Binding an arginine-rich face of a TsaA-like protein

This site posed a problem of mixed chemistry: a binder had to fit against loops where long, positively charged arginines lay close to proline, glycine and leucine, with acidic residues nearby. The target was a TsaA-like domain-containing protein from Pseudomonadota, and the starting design was a 91-residue minibinder. All structures and binding outcomes here came from computation, and none was measured.

Target sequence: MIEAADDPDDAPRDGEIVSPGPLTHDAALTFIGRIETPWTARGDCPRRGDPQDGPLCRLVLDARWAPALDGLEPGAALQVLYWMHQARRDLVRLSPGLATPRGPFALRAPTRPNPIASSRVTLVEREGATLVVRGLDCLNGTPLLDIKPWRD

Starting binder: GEEESEEERRERFHRLLYEAAKKLNALAAGDEDSDSDEDDLYDTAYWLMERIDTSRSGEISEDEAEDYINNAPGSQKDVAEVVKDFLEALR

Computed backbone of the complex, before any changes:
Amino acid sequence: MIEAADDPDDAPRDGEIVSPGPLTHDAALTFIGRIETPWTARGDCPRRGDPQDGPLCRLVLDARWAPALDGLEPGAALQVLYWMHQARRDLVRLSPGLATPRGPFALRAPTRPNPIASSRVTLVEREGATLVVRGLDCLNGTPLLDIKPWRD
Amino acid sequence: GEEESEEERRERFHRLLYEAAKKLNALAAGDEDSDSDEDDLYDTAYWLMERIDTSRSGEISEDEAEDYINNAPGSQKDVAEVVKDFLEALR
């Protein structure tokens, strides 16, 4: 990517592969809201969310989506899909330093063409168009894509 | 000091990084002796390097190591200790 090559700190590591061309934009997404968490810098974010004992976070939906939350009950396990808006999208093979590379589709890392992340959360309560949950691990302000009941 | 071949250096880096990842996964599970599968270890290893190797060189400079250790938040003290041990072992 020309924009990524302007900054030497964005260079791929040995064994990483930059996408051979620009991303196509085959569809548009609607962010249904934003996520509020206690973490304002990446270093503050935990490695994993804790749906049992983690801090309260909020899924703040646009008011138009409030009826779409009908039927959710406190205690429910939810799958939350969100957009890792700060992740780079131009690598098609990743490496953690000197280790053997792998493709992003074999990993959960957000470094991928569509940086969609998925967390299992516990619903604590609903406040209008806002859900209070435990189990998130992302930056405050992360765009919210979708919510589904969690199924094993 | 000792000199390593390039292959030996890569193997040592890989081993130490995976041991750090294993400790980080065990902290998340509440059991330091918990085993993780290799794909999960790789994900944690990548997560860790994305926090430390900010220049994306694939190597960890003394400045990067010091920056991480000095700026680690108190809420991540256990993680910072694992990372400190990893960085010291790389020396």

In the starting model, the binder's first helix lay along target residues P96 to A99, while its second helix reached R13, R47, R102 and the stretch from L107 to T111. Each round made one or more swaps in the reference, meaning the best design up to that point.

Round 1 introduced L17E in the first helix, and the predicted complex was about as tight as before. Leucine had rested against target P96, whereas glutamate lay along G97 and L98 and hydrogen-bonded to the L98 backbone. That bond may have offset losses elsewhere, including the hydrogen bonds from binder Y42 to target T100 and R102. The swap was not kept.

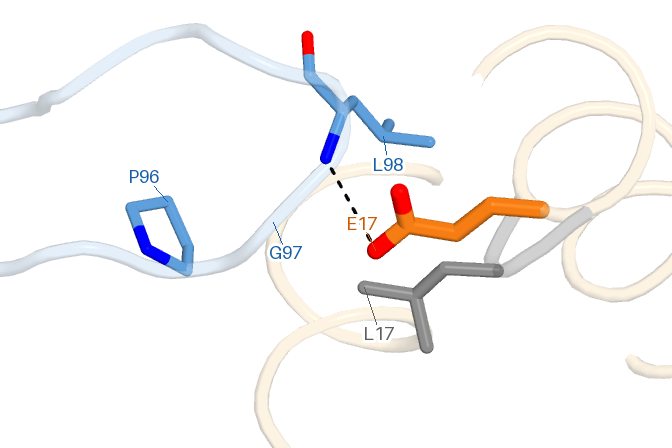
L17E beside target P96, G97 and L98, with the old side chain gray, the new one orange and the target's residues blue. In every panel, a dashed line is a polar contact in that particular model; the description keeps to bonds found in a majority of the models.

Round 2 paired Y42Q with D43W in the second helix, and the variant was predicted to be less able to bind. Tyrosine had spread across target P96, T100, P101, R102 and L107. Glutamine still reached R102 and L107 and touched L98, but left the prolines. Tryptophan lay against target R47 and R108 without aspartate's hydrogen bonds to the R108 and A109 backbone. Either loss could have mattered, and both swaps were dropped.

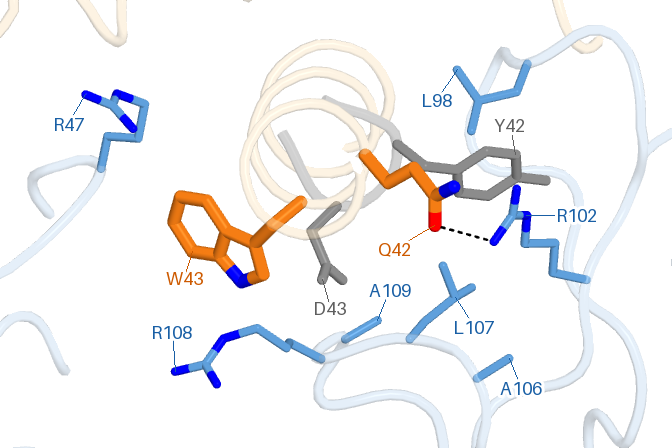
Y42Q and D43W among target residues including R47, R102, L107 and R108.

Round 3 combined the loop swaps D53W and Q76F, and the binder showed a large loss of predicted affinity compared with the reference. D53 had formed a salt bridge with target R13, and Q76 had touched target P46. The variant could not be placed reliably, so its contacts were unknown. Losing the charge pair or adding bulky rings might have been responsible, and neither swap was kept.

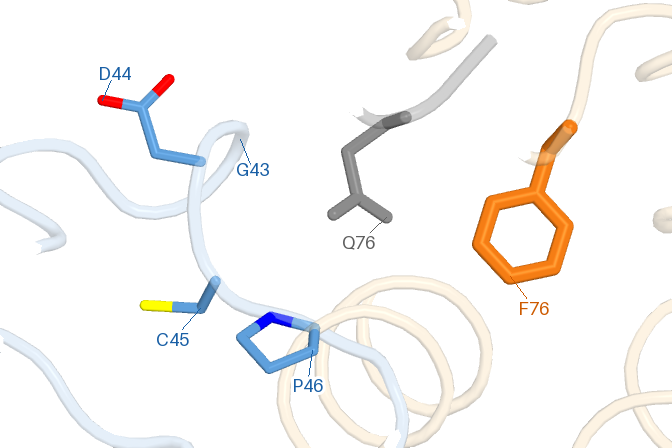
Q76F near target G43, D44, C45 and P46, with the variant laid onto the earlier design's pose.

When round 4 introduced D43K, the modelled complex was far weaker, and again no trustworthy arrangement emerged. Aspartate had accepted hydrogen bonds from the target backbone at R108 and A109. A lysine side chain cannot do that, and it would also bring positive charge near R108, which plausibly explained the result. Aspartate stayed.

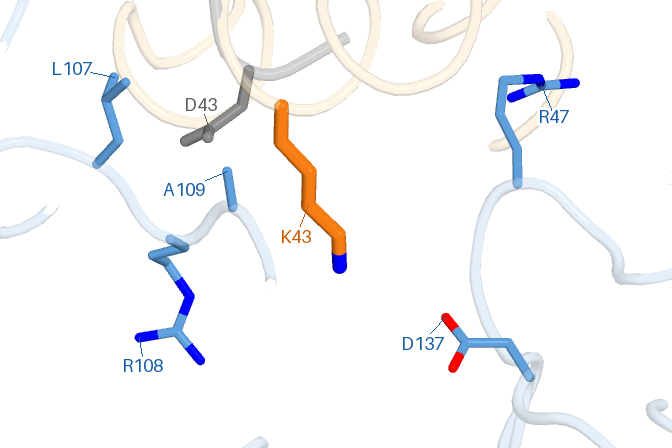
D43K near target R47, L107, R108 and A109.

The Y46L variant of round 5, another change in the second helix, was expected to bind less well. Tyrosine had touched target L94, S95, P96, A109 and T111, but leucine reached only L94 and P96. Hydrophobic character alone was apparently insufficient where the longer ring had bridged separate stretches of the target. Tyrosine was retained.

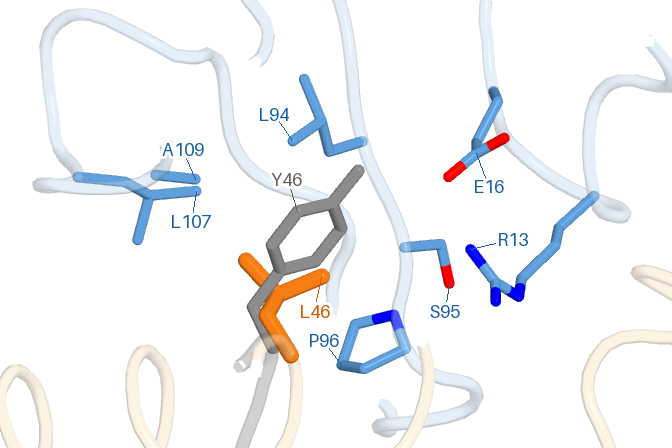
Y46L among target residues including L94, S95, P96 and A109.

In round 6, the binder carrying I52A showed a gain in predicted affinity over the reference. Neither side chain at this second-helix position kept up contact with the target. Elsewhere, binder L17 gained target G97, binder A45 gained L98, and binder N25 hydrogen-bonded to R47, although binder E38 lost its salt bridge and Y42 some hydrogen bonds. The smaller residue may have let the helices settle differently, but the contacts did not establish a cause. This design became the reference.

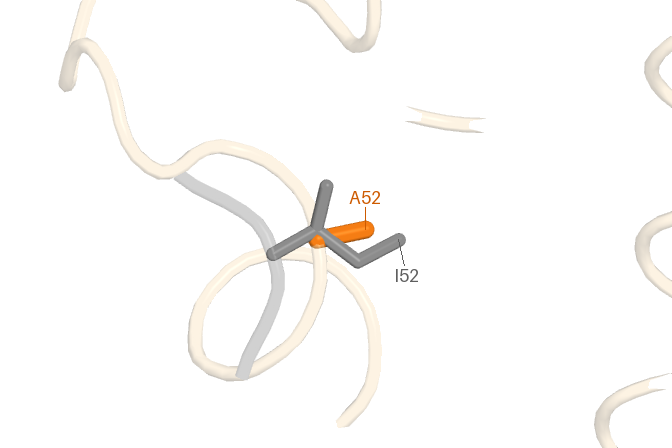
I52A, with no target residue close enough to be drawn.

When round 7 added L41I and L48M, both in the second helix, the computed complex was tighter. Position 41 only grazed target L98 before and after, and position 48 had no lasting contact with the target. Binder D40 and D43 gained salt bridges to target R108, and binder Y46 reached L107. The benefit therefore seemed indirect and could not be assigned to either swap. Both joined I52A in the new reference.

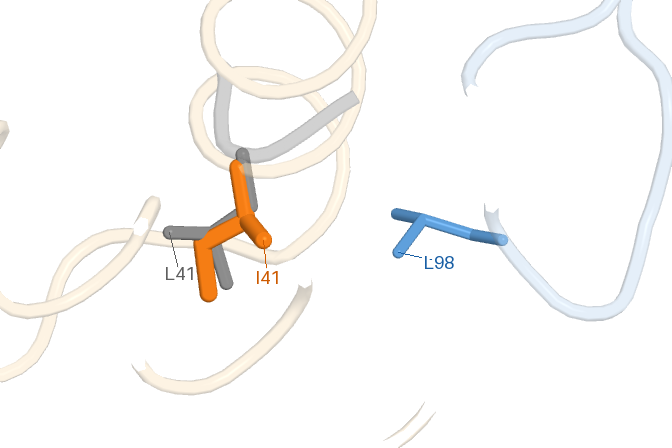
L41I beside target L98.

Round 8 tried L17K with D40E, and the variant was predicted to be less able to bind. Lysine kept leucine's contacts with target G97 and L98 and added a hydrogen bond to the P96 backbone, but binder F13 lost its contact with G97. Glutamate at position 40, in the second helix, gave up aspartate's salt bridge to target R108. This round alone could not separate the swaps, and both were discarded.

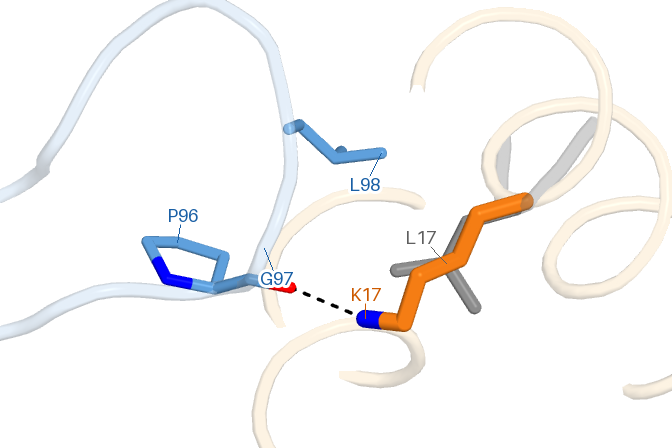
L17K beside target P96, G97 and L98.

In round 9, the binder with the loop swap S57G showed essentially no change in predicted affinity. Serine and glycine each just brushed target D14, so there was little to lose locally. The salt bridges from binder D40 and D43 to target R108 disappeared without evident cost. The reference stood.

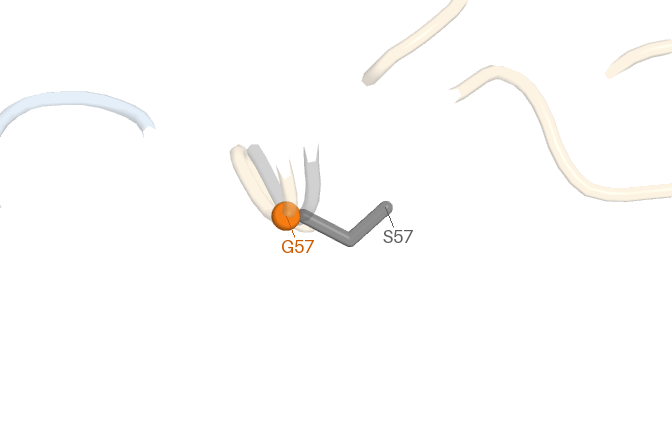
S57G, with no target residue near enough to appear.

When round 10 introduced L17K alone, the modelled complex was weaker. Lysine again lay along target G97 and L98 and bonded to the P96 backbone, while binder F13 lost G97 and the bridges to target R108 opened. Since glutamate had been tolerated here in the starting design, positive charge near an arginine-rich surface was a likelier problem than polarity itself. Leucine stayed.

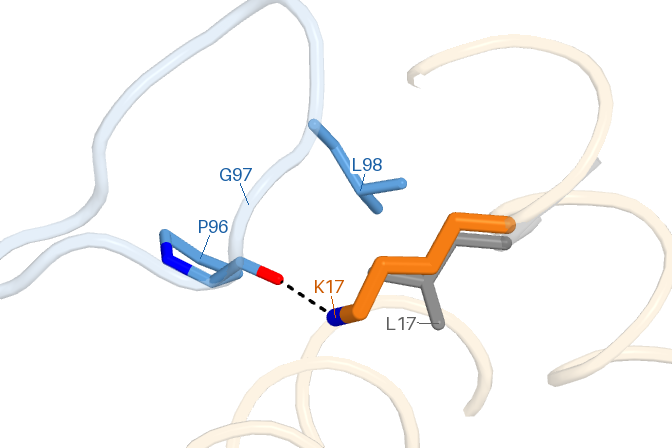
L17K on its own, next to target P96, G97 and L98.

The round 11 variant, D40E with S57G, was expected to bind about as well as the reference. Position 40 lost its salt bridge to target R108, as did binder D43, and position 57 lost its faint touch on target D14. These contacts appeared dispensable. Neither swap was adopted.

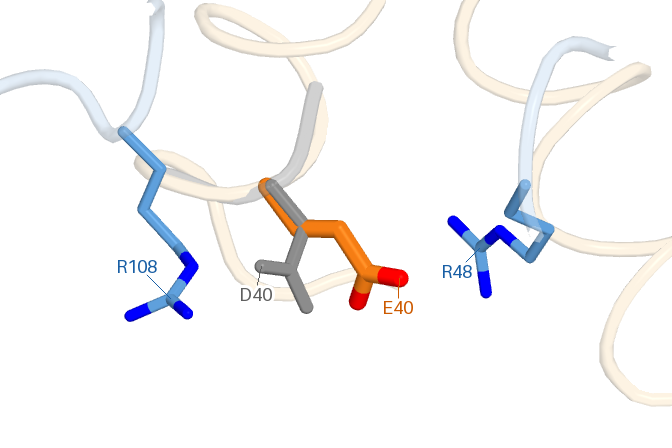
D40E near target R48 and R108.

In round 12, the binder carrying L17K and D35E showed a loss of predicted affinity. Loop position 35 made no persistent target contact with either acid. Lysine bonded to the target P96 backbone and touched L98, but both it and binder F13 lost G97. L17K had been unfavorable alone, so it probably accounted for this result too. The pair was set aside.

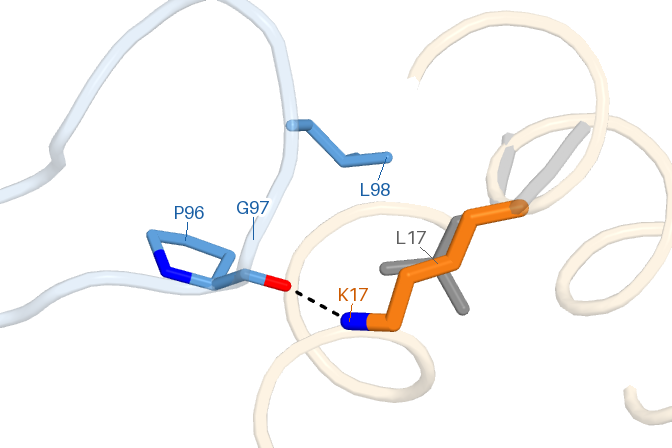
L17K with target P96, G97 and L98, in the variant that also carried D35E.

When round 13 introduced E11A in the first helix, the computed complex was about equally tight. Neither glutamate nor alanine engaged the target, which fitted the lack of effect, although the bridges to target R108 again came apart. The swap was not kept.

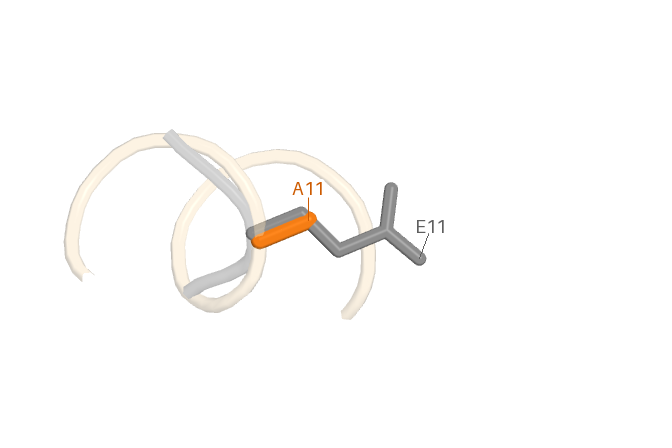
E11A, with no target residue within drawing range.

The I41V variant of round 14 was predicted to be about as able to bind as the reference. Valine, like isoleucine, only skimmed target L98. Binder E38 regained its salt bridge to target R102, while the bridges to R108 and the bond from binder N25 to target R47 were lost. These shifts apparently amounted to little, and isoleucine stayed.

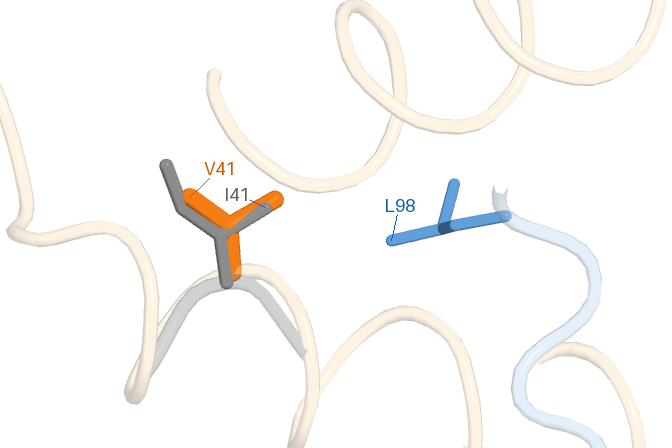
I41V next to target L98.

In round 15, the binder with D40E alone showed no real change in predicted affinity. The longer acid did not hold target R108, and binder D43 also lost its bridge to that arginine. This pointed to L17K as the cause of the loss in round 8. The reference was unchanged.

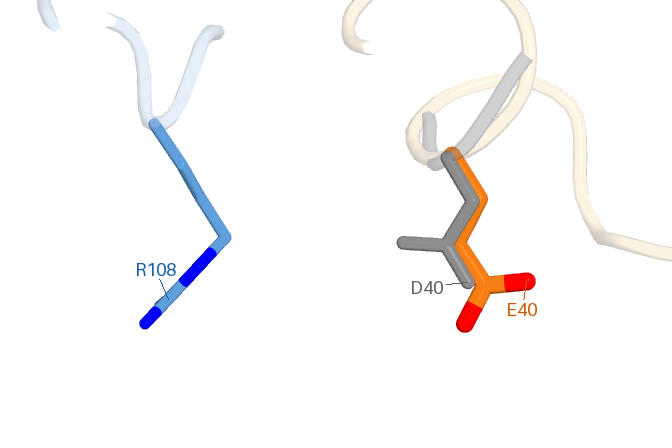
D40E on its own, beside target R108.

When round 16 introduced F86L in the fourth helix, the modelled complex was much the same in strength. Neither side chain met the target consistently. Binder H14 gained target G97, binder M49 lost P96, and the bridges to R108 opened, with no clear net effect. The swap was not adopted.

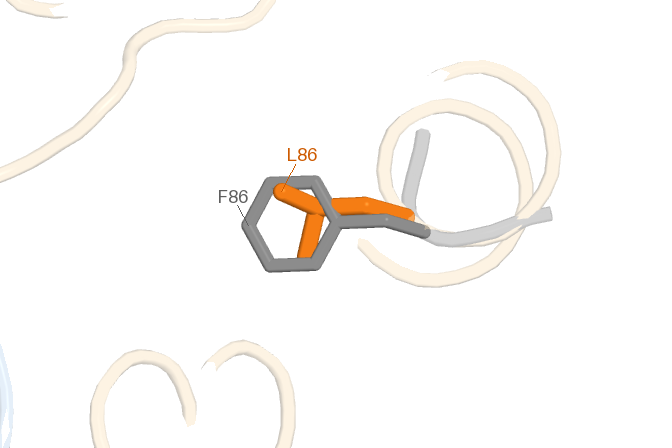
F86L, with no target residue close enough to be shown.

The best design overall was that of round 7, carrying L41I, L48M and I52A. It was predicted to bind far better than the start, and its interface was modelled with confidence.

Final binder: GEEESEEERRERFHRLLYEAAKKLNALAAGDEDSDSDEDDIYDTAYWMMERADTSRSGEISEDEAEDYINNAPGSQKDVAEVVKDFLEALR

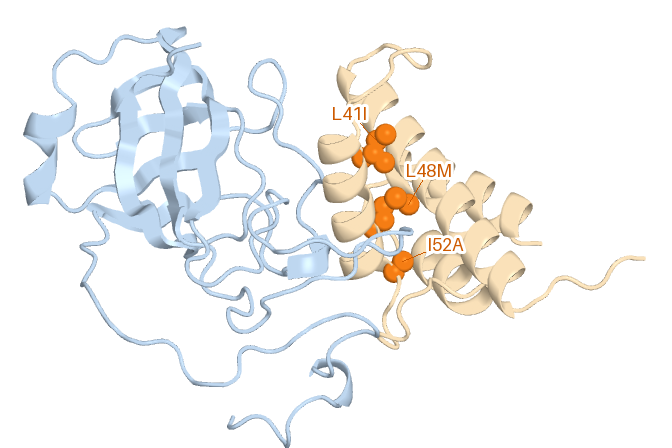
The whole final complex, with the target pale blue, the binder pale orange and the side chains that differ from the start as orange spheres.

The predictions favored an interface centered on the binder's second helix, with aspartate at position 43 to meet the target backbone at R108 and tyrosine at 46 to span L94 to P96 and L107 to T111. They also supported keeping binder Y42 over target P96 to R102, D53 against R13 and Q76 beside G43 and C45, though each of these was changed only as part of a pair. Leucine suited binder position 17 along target G97 and L98, and glutamate was tolerated there in the starting design.

The swaps to avoid were lysine at binder positions 17 and 43, leucine at 46, and the pairs Y42Q with D43W and D53W with Q76F. The salt bridges to target R108 came and went at little predicted cost. The predicted gains came from nonpolar swaps in the second helix with little or no target contact, namely alanine at 52 and then isoleucine at 41 together with methionine at 48, perhaps because they adjusted how the contacting side chains were presented.